Engineer: The target is orotate phosphoribosyltransferase: MLARRAYRRGDFLLASGRRSEHYVNCKPVSLSGAGATLLAPLLLEQVNSGAQAVAGLTMGADPLVSCVAMAAGLEGRNLDALIVRKEPKGHGTGAWIEGPLPKPGARVTVLEDVVTTGSSCLKAVKRLQEAGYDVQEVVAVVDRQAGGQAALARAGLRLKALFRLEHISTPPERQP

The starting design is a 65-residue minibinder: SARRRRTMLRILRLAFLKALRLLAQAQARNGGNGEVTPEQLEDIGRRAMAYARELMREAEEAARQ

The two are predicted to dock like this:
Amino acid sequence: MLARRAYRRGDFLLASGRRSEHYVNCKPVSLSGAGATLLAPLLLEQVNSGAQAVAGLTMGADPLVSCVAMAAGLEGRNLDALIVRKEPKGHGTGAWIEGPLPKPGARVTVLEDVVTTGSSCLKAVKRLQEAGYDVQEVVAVVDRQAGGQAALARAGLRLKALFRLEHISTPPERQP
Amino acid sequence: SARRRRTMLRILRLAFLKALRLLAQAQARNGGNGEVTPEQLEDIGRRAMAYARELMREAEEAARQ
């Protein structure tokens, strides 16, 4: 049983066929109405109850912050969505962040669709901290187990992931 | 209740995991470049939601016993 057209730095992969990028591109599902419906409560449950906003680096986090803020609103929770830009749109600390800015010192949870090395979510954390926000955690849909947890820990951040890559590629074990 | 909420979240987690596994399978069939057809996406969503509803029914049955 072999993957027919796997990719590896070009057009081909080993006959086993699995590339991490195949199993970690969750955007087709996270951008779907069905996927967002399932995902938003799962992510919201992981967000620290004291957080005033969810934020993340564009574009992977954009659907996540929106659907989580909506799910929170449906439960009567005041939780806003912020988008962190890759480039500033002018000057000042708010140049990097789109959305309703919380007061200085507010707690903000970073969301990410896939964590690999952690560099993407750390860029978002940096911009939020520079804007005066308290960031203590990253909530991810998938952890690829490629060094991201250790990198976040060195920055004083906790990674909470809904899934690890191995769970997506391996059937669950039977349990008692 | 807290127990019902935990059961609900577990069901949503299982259904989303099913969607991710179906997505990975569709991507592999299409040559592994992350693409899926609109028809495949619709089928993935429908099957994941149906699975969630099935699990909810089973949980409600178990709670009545």

How does it sit?

Analyst: The structures and binding changes discussed here are computed predictions, not observations. The binder's first helix supplies most of the interface. Its Phe16 lies among target Val29, Gly35, Leu38, Leu39, Val141 and Phe163, and its Leu20 rests on target Phe163 and Ile168. Binder Arg5 forms salt bridges with target Glu45 and Glu75. From the second helix, Leu41 meets target Pro28, and Met49 meets target Ala34 and Leu38.

Engineer: Is Leu12→Tyr/Lys18→Tyr/Arg21→Gln in the binder likely to strengthen binding?

Analyst: Yes, that is the prediction, and this mutant becomes the running best. The larger Tyr12 keeps target Pro41 and Leu42 and adds Leu38. Lys18 had no steady partner, whereas Tyr18 lies against target Pro172 and Arg174. Gln21 retains the hydrogen bond to the target's His167 backbone and adds one to that of Thr170. Any of the three could contribute.

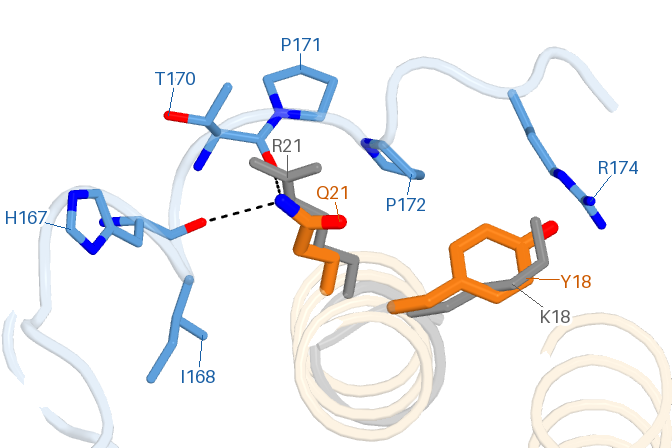
Arg21→Gln and Lys18→Tyr, with old side chains gray, new ones orange, and target residues including His167, Thr170, Pro172 and Arg174 blue. In every panel, a dashed line is a polar contact in that particular model; the discussion ignores those that don't recur across predictions.

Engineer: Leu23→Ile/Arg29→Ala/Gly31→Leu would impair recognition of the target. True?

Analyst: True, predicted recognition is impaired, so the running best stands. Leu23 touched target Cys26, Pro28 and Val29, while Ile23 keeps only Val29. Binder Leu20 also loses target Cys26 and Val29, which may be the more costly change. Binder positions 29 and 31 have no steady contact before or after.

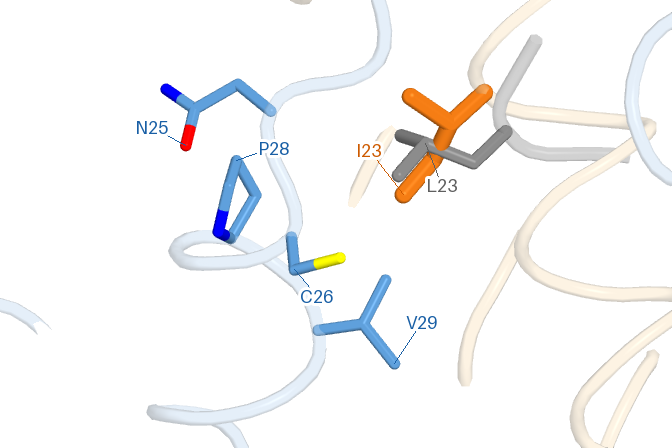
Leu23→Ile beside target Cys26, Pro28 and Val29.

Engineer: What is your best estimate: does Tyr18→Arg/Ala28→Gly/Gly32→Asp strengthen, weaken or preserve binding?

Analyst: It weakens it, by this prediction. Arg18 keeps target Pro172 but loses Arg174, possibly because like charges repel. Gly28 grazes target Tyr23, and Asp32 gives up glycine's faint contact with target Ser20. Binder Leu20 also parts from target Val29.

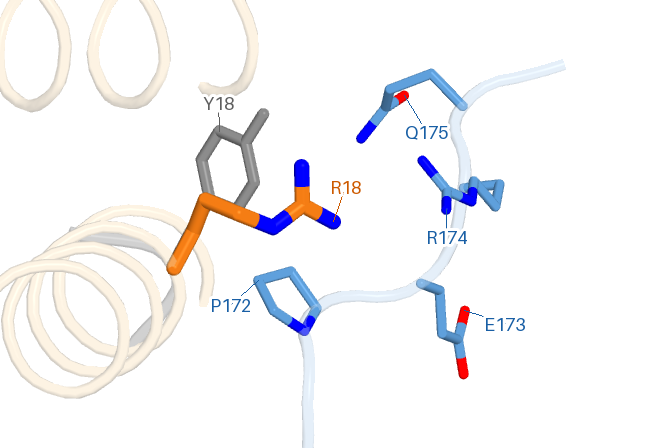
Tyr18→Arg with target Pro172 and Arg174.

Engineer: If Arg5→Glu/Leu20→Arg/Ala48→Ser went into the binder, would the complex be more or less stable?

Analyst: Far less stable as modelled, with a different pose. Glu5 loses the salt bridges to target Glu45 and Glu75, which it would tend to repel. Arg20 leaves leucine's hydrophobic patch and only brushes target Thr93. Either new charge could be responsible, while binder position 48 stays out of contact.

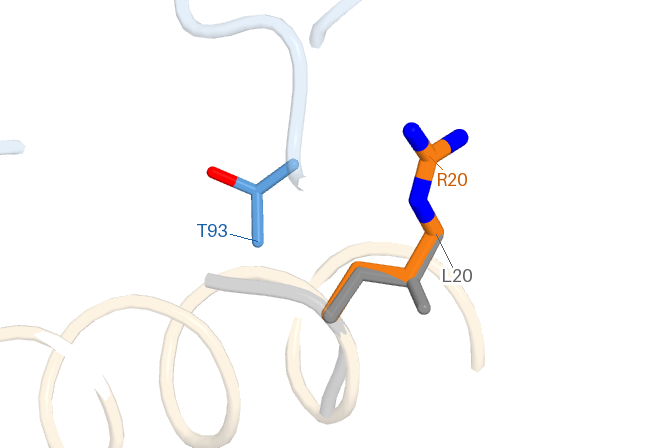
Leu20→Arg near target Thr93, with the old binder laid onto the new pose.

Engineer: Is Leu22→Tyr/Ala28→Ile/Asn30→Thr likely to strengthen binding?

Analyst: No, it is predicted to weaken it greatly. Tyr22 loses leucine's light touch on target Pro172, Ile28 skims target Ala6 and Gly10, and binder position 30 remains unengaged. The pose shifts, separating binder Arg5 from target Glu45 and binder Tyr18 from target Pro172. The replaced residues' own contacts do not explain so large a drop.

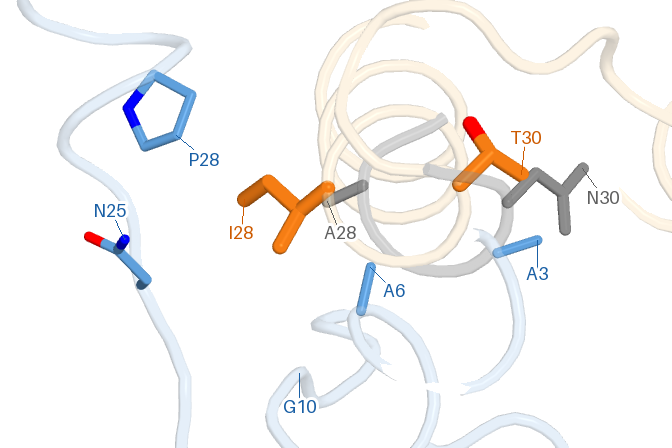
Ala28→Ile and Asn30→Thr with target Ala6, Gly10 and Asn25, the old binder laid onto the new pose.

Engineer: Leu20→Lys/Arg29→Met/Leu41→Met would impair recognition. True?

Analyst: True, and severely, in the prediction. The binder sits differently, and Lys20 holds none of leucine's contacts with target Cys26, Val29, Phe163 and Ile168. Met41 loses target Pro28, and binder position 29 still has no partner. The cost of burying a charge in Leu20's nonpolar site is a plausible cause.

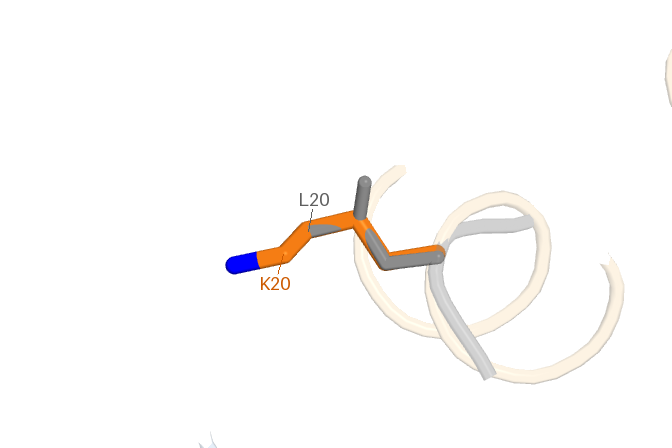
Leu20→Lys, with the old binder laid onto the new pose and no target residue close enough to draw.

Engineer: Would you estimate that Phe16→His/Tyr18→Glu/Ala19→Ile strengthens, weakens or preserves binding?

Analyst: It weakens predicted binding sharply. His16, smaller and more polar than phenylalanine, loses target Val29 and Val141, suggesting a poorer fit to that hydrophobic pocket. As the pose shifts, Glu18 trades target Pro172 and Arg174 for a salt bridge with the target's Arg5. Ile19 touches target Val29, as alanine did.

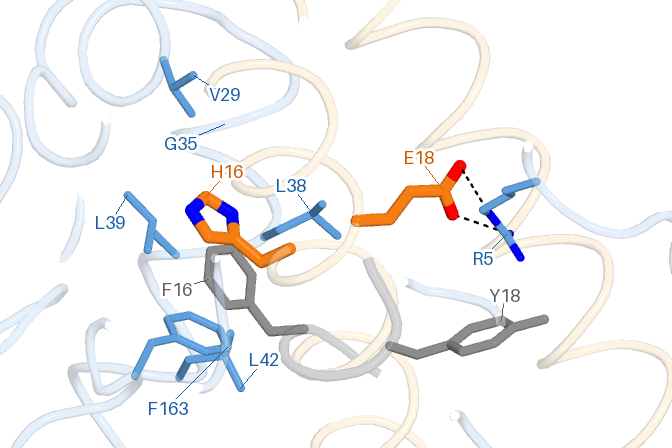
Phe16→His and Tyr18→Glu with target Arg5, Val29, Leu38 and Phe163.

Engineer: With Ala15→Val/Leu20→Phe/Ala24→Thr, would the complex be more or less stable?

Analyst: Much less stable, as computed. Phe20 keeps target Cys26 and Ile168 but exchanges Val29 and Phe163 for Val142, so shape may matter here as well as hydrophobicity. Val15 still meets target Leu38, and Thr24 makes only glancing contacts. Binder Gln27 gains a hydrogen bond to the target's Asn25 backbone, but binder Arg5 loses target Glu45.

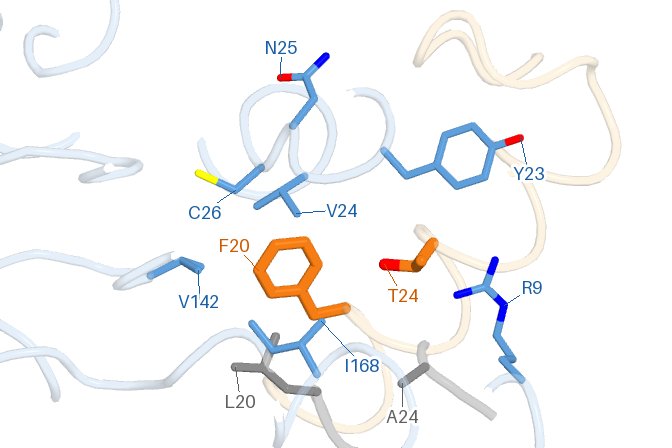
Leu20→Phe and Ala24→Thr with target Tyr23, Cys26, Val142 and Ile168.

Engineer: Is Arg5→Lys/Arg13→Ala/Leu23→Glu likely to strengthen binding?

Analyst: No, predicted binding is far weaker. The mutant cannot be placed reliably, so its contacts are unknown. Alanine removes most of the side chain that lay on target Leu42 and Phe163, glutamate puts charge where leucine met target Pro28 and Val29, and lysine might not reproduce arginine's salt bridges. These remain possible causes only.

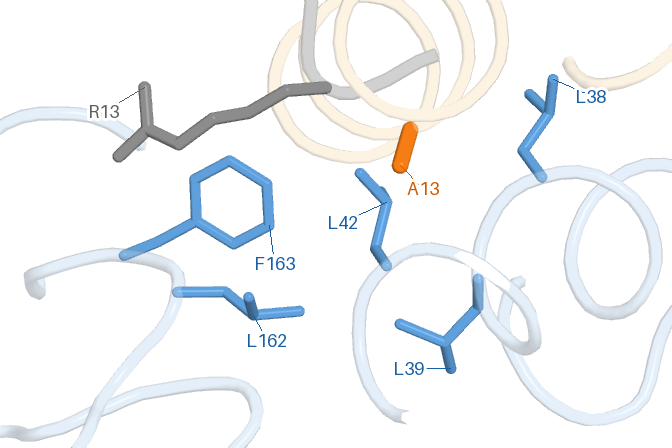
Arg13→Ala with target Leu42, Leu162 and Phe163, the mutant laid onto the earlier design's pose.

Engineer: Leu9→Phe/Phe16→Ile/Ala19→Gly would impair recognition. True?

Analyst: True, recognition is expected to suffer. Phe9 keeps leucine's partners, but in a shifted pose Ile16 loses target Val29, Gly35 and Val141, and Gly19 loses target Val29 too. Isoleucine probably underfills the pocket, and glycine may also loosen the helix.

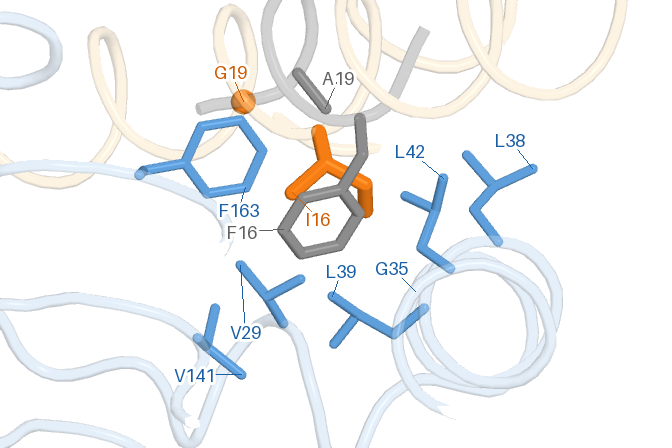
Phe16→Ile and Ala19→Gly with target Val29, Gly35, Val141 and Phe163.

Engineer: What is your estimate for Tyr18→Leu/Leu23→Ala: stronger, weaker or preserved binding?

Analyst: Stronger, by this prediction, making it the running best. Leu18 keeps target Pro172 without Arg174, and Ala23 reduces leucine's packing to a brush with target Val29. The pose shifts, bringing binder Val36 onto target Pro28 and binder Leu41 onto target Ser32. A smaller residue at binder position 23 may let the loop and second helix settle closer.

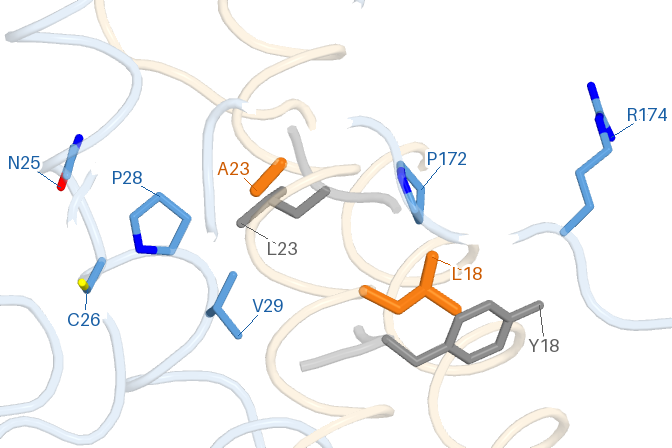
Tyr18→Leu and Leu23→Ala with target Pro28, Val29, Pro172 and Arg174.

Engineer: If Tyr12→Gln/Arg13→Lys/Gln21→Glu went into that design, would the complex be more or less stable?

Analyst: Far less stable, in the prediction. Gln12 and Lys13 keep their predecessors' partners. Glu21, however, loses the hydrogen bonds to the target backbone at His167 and Thr170 and lies against target Leu14 and Ala15 in a shifted pose. Glutamate lacks glutamine's amide donor, which could explain this.

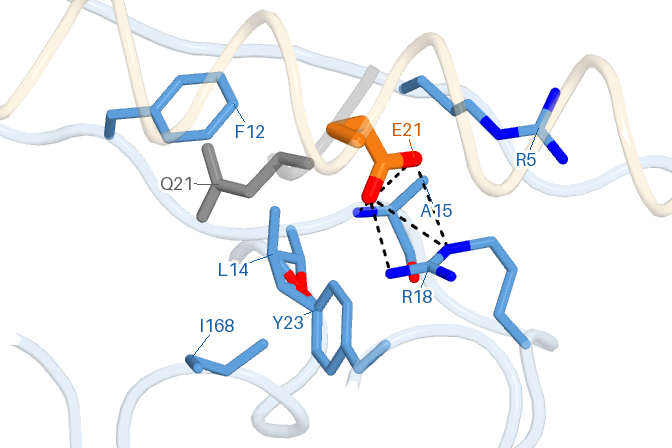
Gln21→Glu with target Leu14, Ala15 and Ile168.

Engineer: Is Leu18→Tyr/Ala23→Ser/Gly45→Leu likely to strengthen binding?

Analyst: Yes, modelled binding improves, and this becomes the running best. Tyr18 touches target Gln175 as well as Pro172. Ser23 stays small, grazing target Asn25 and Val29. Where Gly45 hardly reached target Ala34, Leu45 rests against target Ser32, and leucine also favors a helix more than glycine does. The pose shifts, and the credit cannot be divided among the replacements.

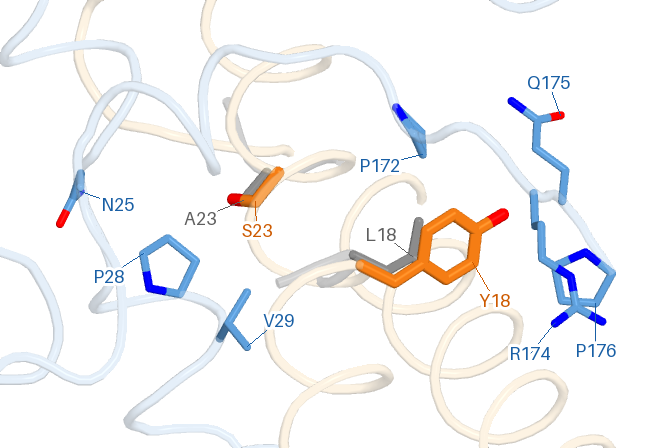
Leu18→Tyr and Ala23→Ser with target Asn25, Val29, Pro172 and Gln175.

Engineer: Leu9→Tyr/Tyr18→Ala/Ala19→Leu would impair recognition. True?

Analyst: True, the predicted loss is large. Tyr9 gains a hydrogen bond to target Gln46 but loses Pro41. Ala18 meets target Phe12 instead of Pro172 and Gln175. Leu19 still touches target Val29, though its bulk may help shift the pose, in which binder Arg13 leaves target Leu42.

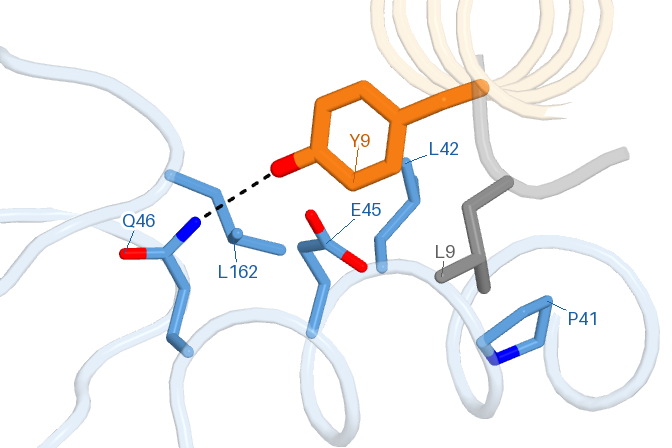
Leu9→Tyr with target Pro41, Leu42, Glu45 and Gln46.

Engineer: By your best estimate, does Arg5→Gln/Tyr12→Val/Asn33→Leu strengthen, weaken or preserve binding?

Analyst: It weakens it, as computed. Neutral Gln5 cannot form the salt bridges to target Glu45 and Glu75, and the shorter Val12 keeps target Leu38 and Leu42 but misses Pro41. Both losses may matter. Binder position 33 has no steady contact either way.

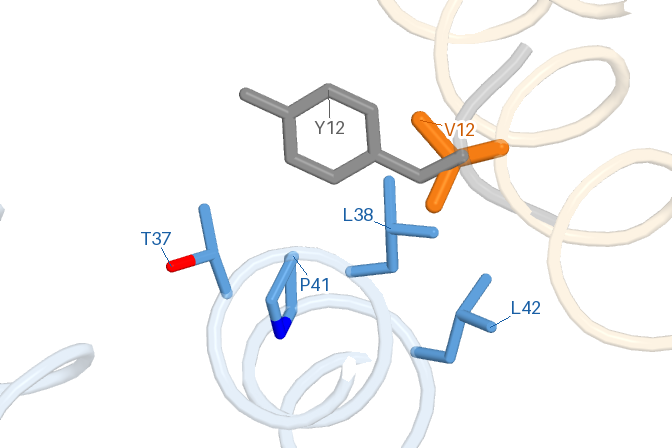
Tyr12→Val with target Leu38, Pro41 and Leu42.

Engineer: Would Phe16→His/Tyr18→Phe/Met49→Leu make the complex more or less stable?

Analyst: Much less stable as modelled, and the binder adopts another pose. His16 leaves the hydrophobic pocket and hydrogen-bonds to the target's Leu162 backbone. Phe18 has none of tyrosine's contacts, and Leu49 keeps target Leu38 but not Ala34. Again, a polar ring seems ill suited to Phe16's site.

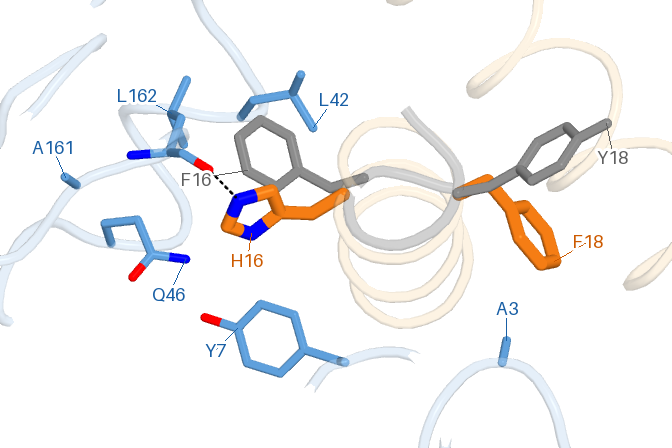
Phe16→His and Tyr18→Phe with target Leu42, Gln46 and Leu162, the old binder laid onto the new pose.

Engineer: Which design is best overall?

Analyst: The one carrying Leu12→Tyr/Lys18→Tyr/Arg21→Gln/Leu23→Ser/Gly45→Leu relative to the start. It is predicted to bind far better than the starting design, with a confidently modelled interface.

Its sequence is: SARRRRTMLRIYRLAFLYALQLSAQAQARNGGNGEVTPEQLEDILRRAMAYARELMREAEEAARQ

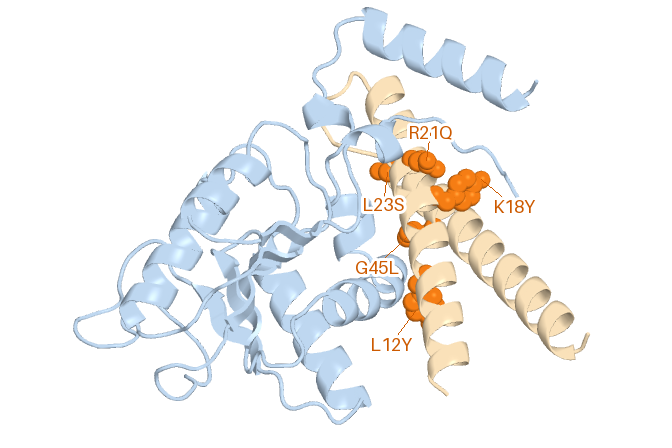
The whole final complex, with the target pale blue, the binder pale orange and side chains that differ from the start as orange spheres.

Engineer: What does this target want from a binder?

Analyst: Because the replacements come in groups, single-position preferences are inferences. The predictions favor a hydrophobic core on the first helix, with Phe16 among target Val29, Leu38, Leu39 and Phe163, and Leu20 against target Cys26, Val29, Phe163 and Ile168. Binder Leu9, Tyr12, Arg13 and Leu17 extend that packing. Polar anchors flank it: positive Arg5 for target Glu45 and Glu75, and Gln21's amide for the target backbone at His167 and Thr170.

They also favor tyrosine or leucine at binder position 18 against target Pro172, a small alanine or serine at 23, and nonpolar support from Leu41, Leu45 and Met49 on the second helix. They disfavor histidine or isoleucine at binder position 16, charge or an aromatic ring at 20, glutamate at 21, and removing the positive charge at 5.